Q: An arginine follows a pair of glycines in a loop of this target, a bacterial transcription regulator with a PadR N-terminal domain. How does a nanobody meet that site?

The target is: MDLLSRTEEIVLLAVYRLDGSAYGVTIRSEVQANTGINLSVGAVYVPLERLTRQGLLQTRAGEPTPERGGRSKRYYQITADGLAALQEVQRLHRAMWSNLPDPLALPEAELA

The starting nanobody is: QLQLQESGPGLVKPSETLSLTCTVSGGSISDGDYGWGWIRQPPGKGLEWIGHILYIAGPHYNPSLENRVTISVDTSKNQFSLKLSSVTAADTAVYYCAREDALDEQVTHRGQGTLVTVSS

Backbone model:
């Protein structure tokens, strides 16, 4: 079983949360808004490249613009395999965070 | 002051490989905040993005050209290059190298451009 890195997990979740509006800038902003973590350019792009190569993300093109030299903006979308990978993250998280002694004990509702 | 300068042959025969080099001064191609790309403009037409390379992540190409394009870096010379194989007259254009912001993908700087003509 191959584990996602923490950064891959966070980036994949950010793409999922953005639901069709995910690209580099919005992914960094989504992570910052939810966690307070300011990801570097590399901390965004390296996981995006890895997740795409693994088939957990796919890309689609927006409209070309002169500001991008005739380039279409590249949006990221989670694939079925990407969703399955996130579901495995949830399962592992629940397994390792369940039944912890104080002070880390969590109510069952927070684990779900 | 960041400067980008294209160099390479201005005339290429059909079916051959177009090869250009961009020399970067006043900045480093190893800077992870930026991508290093190629754009072209055929006579009388709009800009067409060819592709880029991110030092931290590697190359990405325009899908319409990806089978014929290679972009690479030479960090020791602070240069990046374009190879476009199997050219035809449709590849005649002014070619620009460019620096892009890596996350918002907008061009921050562009070279002066070099005309490449594909002709017998």
């Amino acid at each position: 079983m191959d584990l996602l890195s923490r950064t891959e997990e966070i980036v994949l979740l950010a793409v999922y949360r953005l639901d069709g509006s995910a690209y580099g800038v919005t992914i960094r902003s989504e992570v910052q808004a939810n966690t307070g973590i300011n990801l570097s350019v590399g901390a965004v792009y390296v996981p995006l490249e890895r997740l795409t190569r693994q088939g957990l993300l796919q890309t689609r093109a927006g409209e070309p613009t002169p500001e991008r030299g005739g380039r279409s903006k590249r949006y990221y979308q989670i694939t079925a395999d990407g969703l399955a990978a996130l579901q495995e993250v949830q399962r592992l998280h629940r397994a390792m965070w369940s039944n912890l002694p104080d002070p880390l004990a969590l109510p069952e509702a927070e684990l779900a | 002051q960041l400067q980008l300068q294209e160099s390479g042959p201005g005339l290429v025969k059909p079916s051959e490989t177009l090869s250009l080099t961009c020399t970067v001064s006043g900045g480093s191609i190893s800077d992870g905040d930026y991508g290093w790309g190629w754009i072209r403009q055929p006579p009388g037409k709009g800009l067409e993005w060819i592709g880029h390379i991110l030092y931290i992540a590697g190359p990405h190409y325009n899908p319409s050209l990806e089978n014929r394009v290679t972009i690479s870096v030479d960090t020791s010379k602070n240069q990046f290059s374009l190879k476009l194989s199997s050219v035809t007259a449709a590849d005649t254009a002014v070619y620009y190298c460019a620096r892009e912001d890596a996350l918002d993908e907008q061009v921050t700087h562009r070279g002066q451009g070099t005309l490449v003509t594909v002709s017998s």

A: Every structure and outcome here is a computed prediction, and none is a laboratory measurement. With each chain numbered sequentially, rather than by an antibody scheme, that arginine is Arg71. The binder's Trp49, His52 and Glu105 surround it. Nearby, CDR2 rests on target Tyr45, and Leu103 of CDR3 lies against the target's helices.

Q: With that as the parent sequence, what does Gly32Tyr/Ala102Trp do?

A: Predicted binding is weaker. In the parent, Gly32 of CDR1 grazes target Val41, and Ala102 of CDR3 makes a backbone hydrogen bond to target Tyr45. The mutant cannot be placed reliably. Large rings may crowd these spots, but either mutation could be responsible.

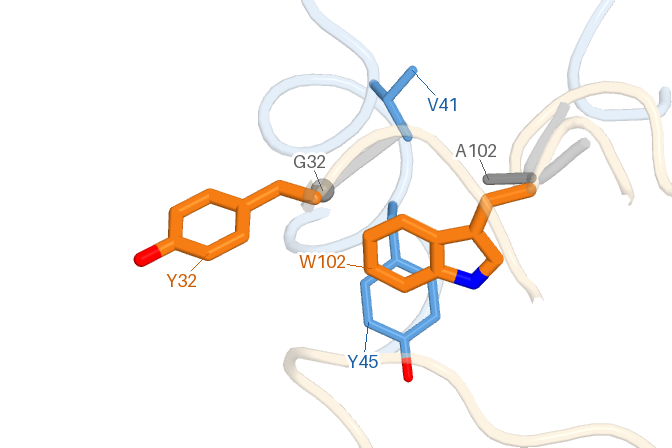
Ala102Trp and Gly32Tyr near Val41 and Tyr45, with old side chains gray, new ones orange and target residues blue. These views use one predicted model apiece and draw its polar contacts as dashes; some don't hold up in repeat predictions, and the text doesn't count them.

Q: And Leu54Phe/Asp104Pro?

A: Predicted affinity decreases sharply. Leu54 in CDR2 normally leans on target Tyr45, while Asp104 in CDR3 touches target Val25 and makes a backbone hydrogen bond to Arg68. No dependable pose emerges. Proline may distort the loop, or phenylalanine may be too bulky.

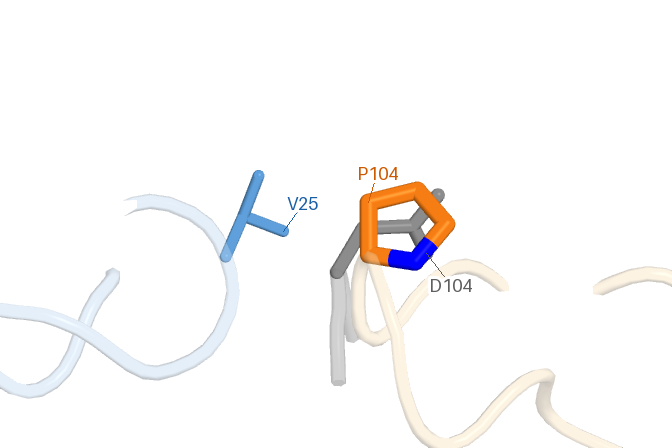
Asp104Pro beside target Val25.

Q: What about Leu103Thr/Asp104Lys?

A: Predicted binding is about the same, so the parent stays. Leu103 contacts target Gly24, Val25, Arg28, Val41, Val44 and Tyr45, whereas threonine keeps only Arg28. Lys104 just brushes target Val25 and Arg68. New packing elsewhere, including binder Leu54 on target Val41, may compensate.

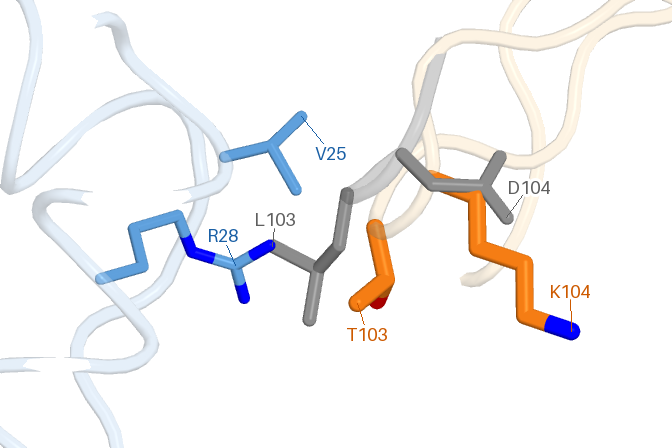
Leu103Thr/Asp104Lys near target Val25 and Arg28, with the old binder laid onto the new pose.

Q: How does Leu103Tyr/Asp104Gly compare?

A: It is computed to be unfavorable, and the complex is uncertain. Tyrosine may not fit leucine's place among the target helices, and glycine may loosen the backbone that bonds to target Arg68.

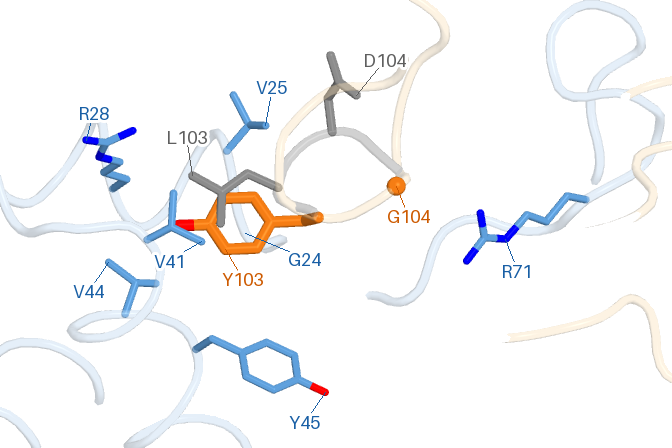
Leu103Tyr/Asp104Gly among target residues including Val25, Arg28 and Tyr45.

Q: And Leu103Tyr/Gln106Thr?

A: The predicted effect is negative. The parent's Gln106, in CDR3, lies against target Glu67 and Arg68, but the mutant's contacts cannot be trusted. Tyr103 recurs from the previous mutant, which casts suspicion on it without isolating it.

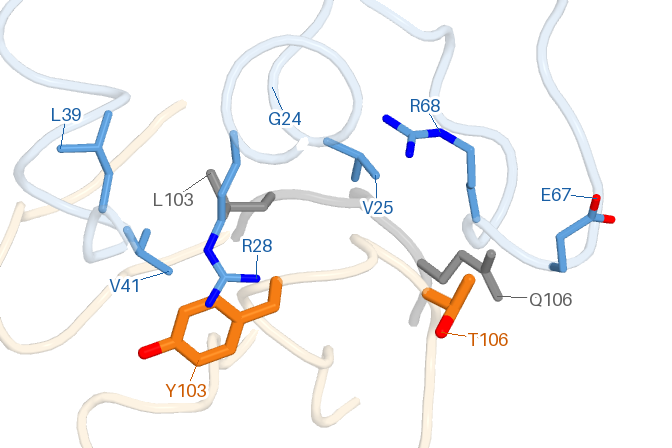
Leu103Tyr/Gln106Thr with target residues including Val25, Arg28, Glu67 and Arg68.

Q: What happens with Ala102Ser/Gln106Asp?

A: Predicted affinity hardly moves, and neither mutation is kept. Asp106 forms salt bridges with target Arg68 and Lys73, as suits an acid beside a basic loop. However, Ser102 lacks the bond to target Tyr45, and binder Val107 loses its backbone bond to target Glu67. The gains and losses may cancel.

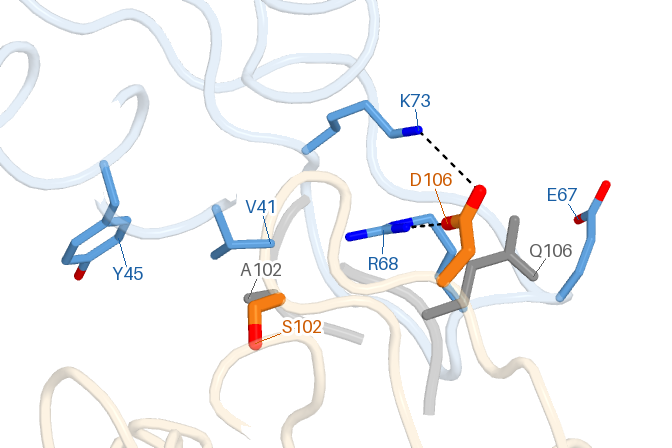
Gln106Asp and Ala102Ser with target Val41, Tyr45, Glu67, Arg68 and Lys73.

Q: In CDR2, what does Ile56Thr/Ala57Ser do?

A: The predicted effect is neutral, leaving the parent in place. Ile56 rests on target Val41 and Tyr45, while the smaller threonine only skims Val41, Gly42 and Val46. Ser57, like alanine, scarcely reaches target Glu49. Binder Ala102 gains packing on target Val41, perhaps offsetting the loss.

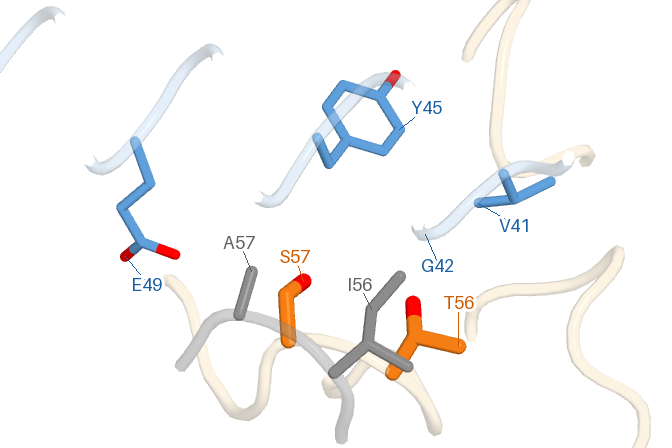
Ile56Thr/Ala57Ser near target Val41, Gly42, Tyr45 and Glu49.

Q: How about Gly32Ala/Asp104Gly?

A: This pair is predicted to diminish binding greatly, with no credible placement. Alanine adds just a methyl near target Val41, while glycine removes the side chain that meets target Val25. Gly104 again accompanies a loss, so a slacker CDR3 is plausible.

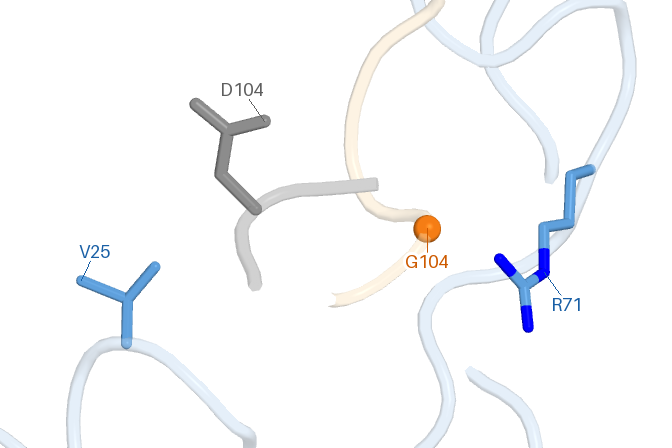
Asp104Gly near target Val25 and Arg71, with the mutant laid onto the earlier design's pose.

Q: And Leu103Gln/Val107Ile?

A: Predicted binding is much weaker. The parent's Val107, in CDR3, bonds to the backbone of target Glu67 and touches Arg68. The new pose is unresolved, but a long polar side chain may be ill suited to Leu103's largely hydrophobic surroundings.

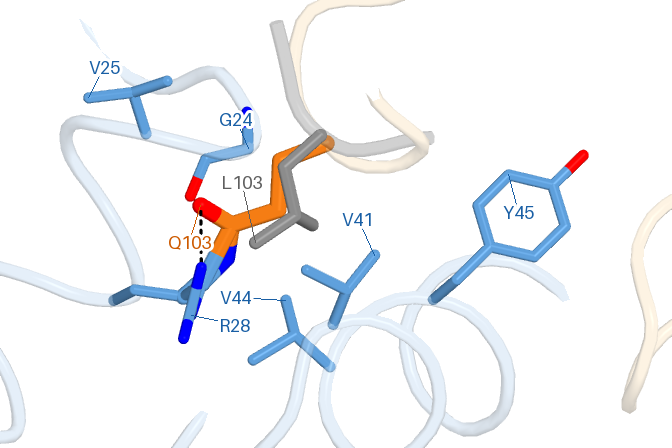
Leu103Gln among target Gly24, Val25, Arg28, Val41, Val44 and Tyr45.

Q: What comes of Ala57Lys/Asp104Ile?

A: It is computed to be strongly unfavorable, and gives no reliable contacts. Lysine might seem a match for target Glu49, but it needs much more room than alanine. Isoleucine branches close to the backbone and could strain CDR3 beside target Val25.

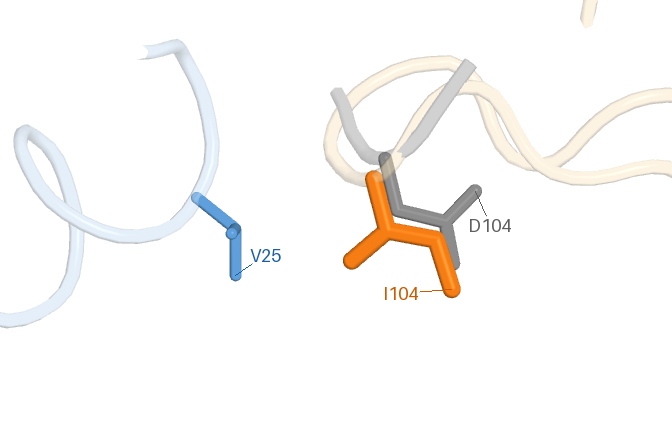
Asp104Ile beside target Val25.

Q: What about Gly32Glu/Tyr55Pro?

A: Predicted affinity increases, and this mutant becomes the parent sequence. Glu32 lightly touches target Ser40, Val41 and Gly42, where glycine only grazes Val41. Neither tyrosine nor proline at CDR2 position 55 holds a consistent target contact. Proline might stiffen that loop, but the contacts do not explain the gain.

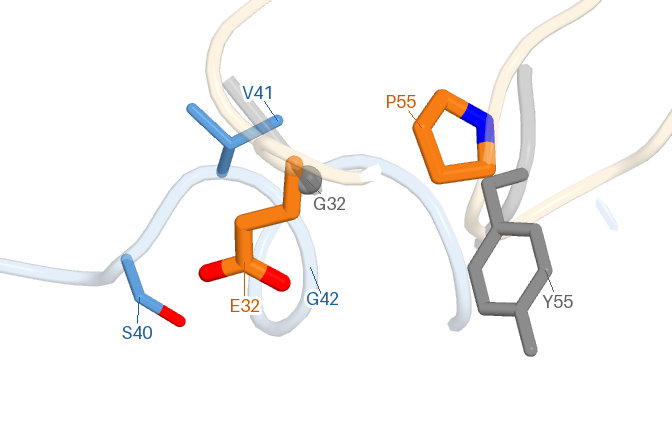
Gly32Glu/Tyr55Pro with target Ser40, Val41 and Gly42.

Q: On that parent, what does Leu54Tyr/Leu103Ile do?

A: The predicted effect is strongly negative. Here Leu103 both nestles among the target helices and bonds to the backbone of target Val25, while Leu54 meets target Tyr45. The mutant has no convincing pose. Altered branching at 103 may matter, as may another aromatic ring at 54.

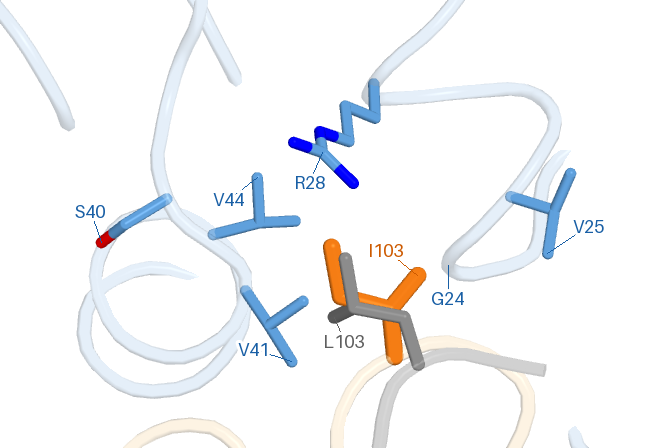
Leu103Ile among target residues including Val25, Arg28, Val41 and Val44.

Q: And Leu54Ile/Ala57Val?

A: Predicted binding is stronger, so both mutations carry forward. Ile54 retains the contact with target Tyr45. Ala57 also rests on that ring in the parent, and valine extends the packing to target Glu49. Binder Ala102 gains target Val41, although binder Ile56 loses Val41 and Tyr45. The aliphatic side chains may fit better overall, but neither mutation can take sole credit.

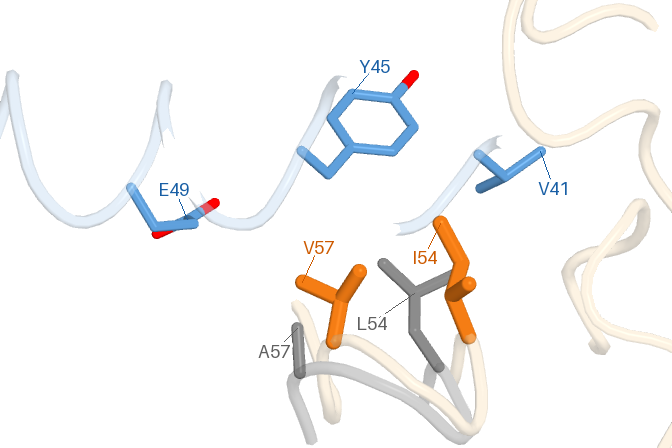
Ala57Val and Leu54Ile near target Val41, Tyr45 and Glu49.

Q: How does Asp33Val/Glu105Phe fare?

A: Predicted affinity decreases steeply. Position 33 in CDR1 only brushes target Val41 either way. In CDR3, Phe105 lies against target Arg68 and Arg71 but cannot replace glutamate's salt bridge to Arg71. Binder Glu100 loses its own bridge to that arginine too, so lost charge pairing is the likely cause.

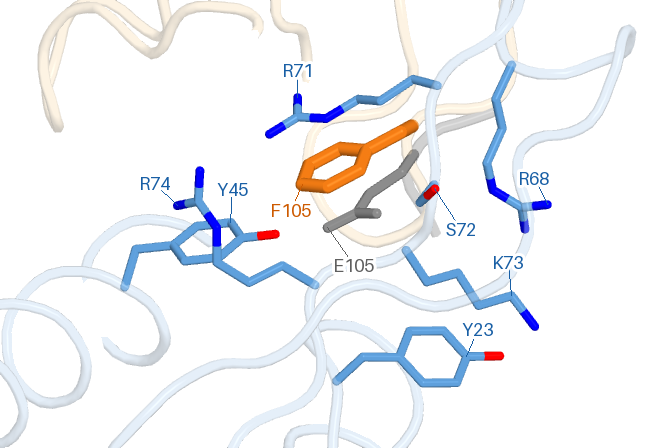
Glu105Phe with target residues including Arg68, Arg71 and Arg74.

Q: What does Val57Pro/Asp104Leu change?

A: Predicted binding stays level, and the parent is retained. Pro57 covers target Tyr45 and Glu49 as valine does. Leu104 still touches target Val25 but drops the backbone bond to Arg68. Binder Glu105 picks up hydrogen bonds to target Arg68 and Tyr45, which may make up for it.

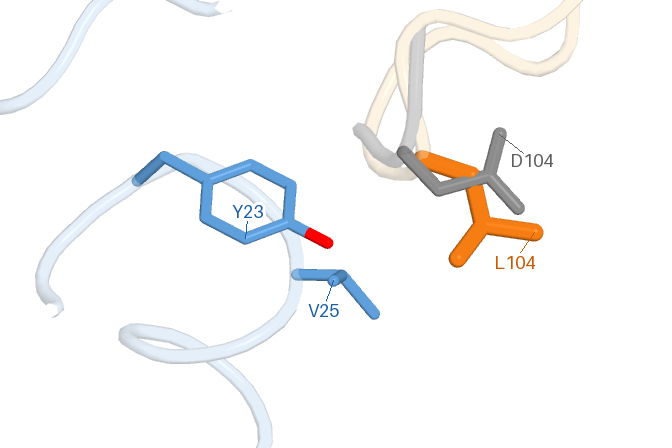
Asp104Leu beside target Tyr23 and Val25.

Q: And Glu105Tyr/Gln106Arg?

A: That is predicted to diminish binding greatly. Tyr105 lies against target Arg68 and Arg71, but the salt bridges from binder positions 100 and 105 disappear, as does Leu103's backbone bond to target Val25. Arg106 meets target Glu67 and Arg68 more loosely than glutamine does. A more positive CDR3 probably suits this basic loop poorly.

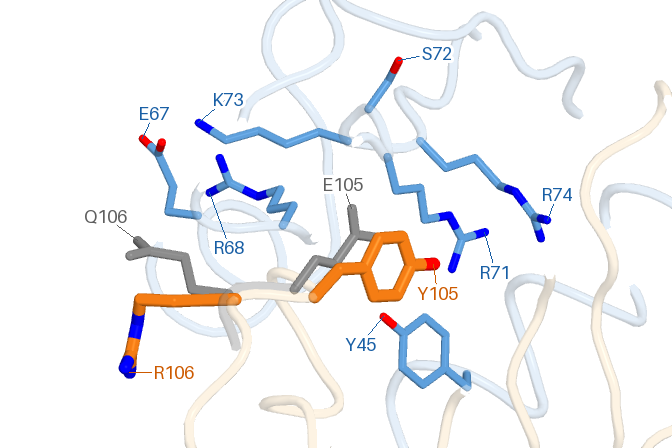
Glu105Tyr/Gln106Arg with target residues including Glu67, Arg68 and Arg71.

Q: What about Ala102Arg/Glu105Tyr?

A: Predicted binding is far weaker, with no trustworthy arrangement of the chains. Ala102 sits close to target Val41 and Tyr45, where arginine may not fit, and tyrosine again removes an acidic partner of target Arg71.

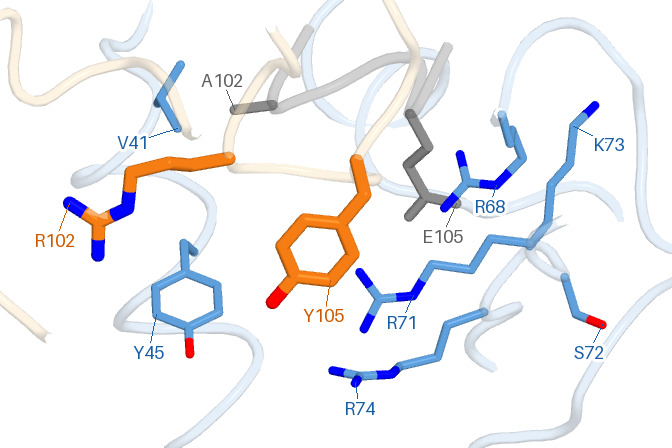
Glu105Tyr and Ala102Arg with target residues including Val41, Tyr45 and Arg71.

Q: How does Ile56Leu/Val57Ala do?

A: It is predicted to boost binding and becomes the parent sequence. Ile56 touches target Gly42, whereas leucine reaches Tyr45 and Val46. Ala57 keeps target Tyr45 and adds a backbone hydrogen bond to Arg74, which also gains one from binder Pro59. Binder His60 trades target Glu49 for the backbone of Ser72, and binder Glu32 bonds to the backbone of target Gly42. Framework Ile39 and Leu47 leave target Gly69. Together these changes suggest that the binder settles differently.

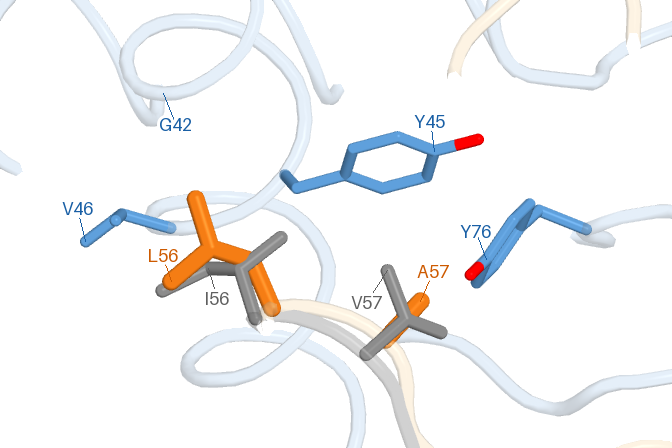
Val57Ala and Ile56Leu near target Gly42, Tyr45, Val46 and Tyr76, with the old binder laid onto the new pose.

Q: Which sequence is best overall?

A: The one carrying Gly32Glu/Leu54Ile/Tyr55Pro/Ile56Leu. Its predicted binding is far stronger than the starting nanobody's, and its interface is modelled with confidence.

Its sequence is: QLQLQESGPGLVKPSETLSLTCTVSGGSISDEDYGWGWIRQPPGKGLEWIGHIIPLAGPHYNPSLENRVTISVDTSKNQFSLKLSSVTAADTAVYYCAREDALDEQVTHRGQGTLVTVSS

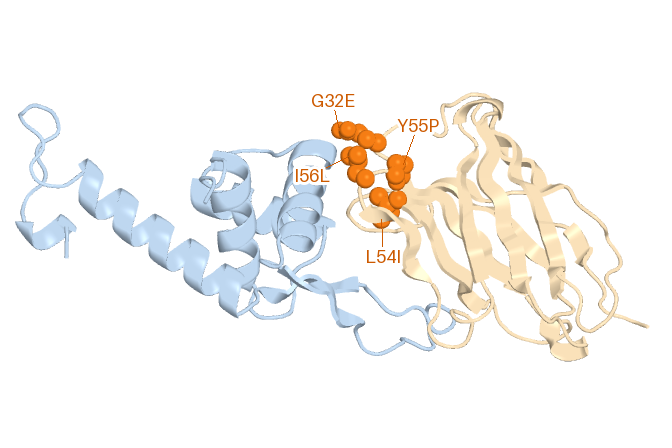
The whole final complex, with the target pale blue, the binder pale orange and side chains that differ from the start as orange spheres.

Q: So what does this target want from a binder?

A: The predictions favor acidic partners for target Arg71. Binder Glu100 and Glu105 form salt bridges to it, His52 adds a hydrogen bond, and framework Trp49 lies against it while bonding to the backbone of target Gly69.

Around target Tyr45 they favor aliphatic side chains: Ile54, Leu56 and a compact residue at 57, with the CDR2 backbone able to reach target Arg74. CDR3 does best with a small residue at 102 and leucine at 103, although threonine there is tolerated alongside Lys104. Glu32 and Pro55 are favored as a pair.

Because the mutations come in pairs, the warnings are inferences. The clearest is against replacing Glu105 with an aromatic residue. Aromatics at 54, bulk at 102, and tyrosine, glutamine or isoleucine at 103 also accompany weaker predicted binding. At 104, backbone shape seems to matter more than charge: the predictions accept aspartate, lysine and leucine, and disfavor mutants carrying glycine, proline or isoleucine.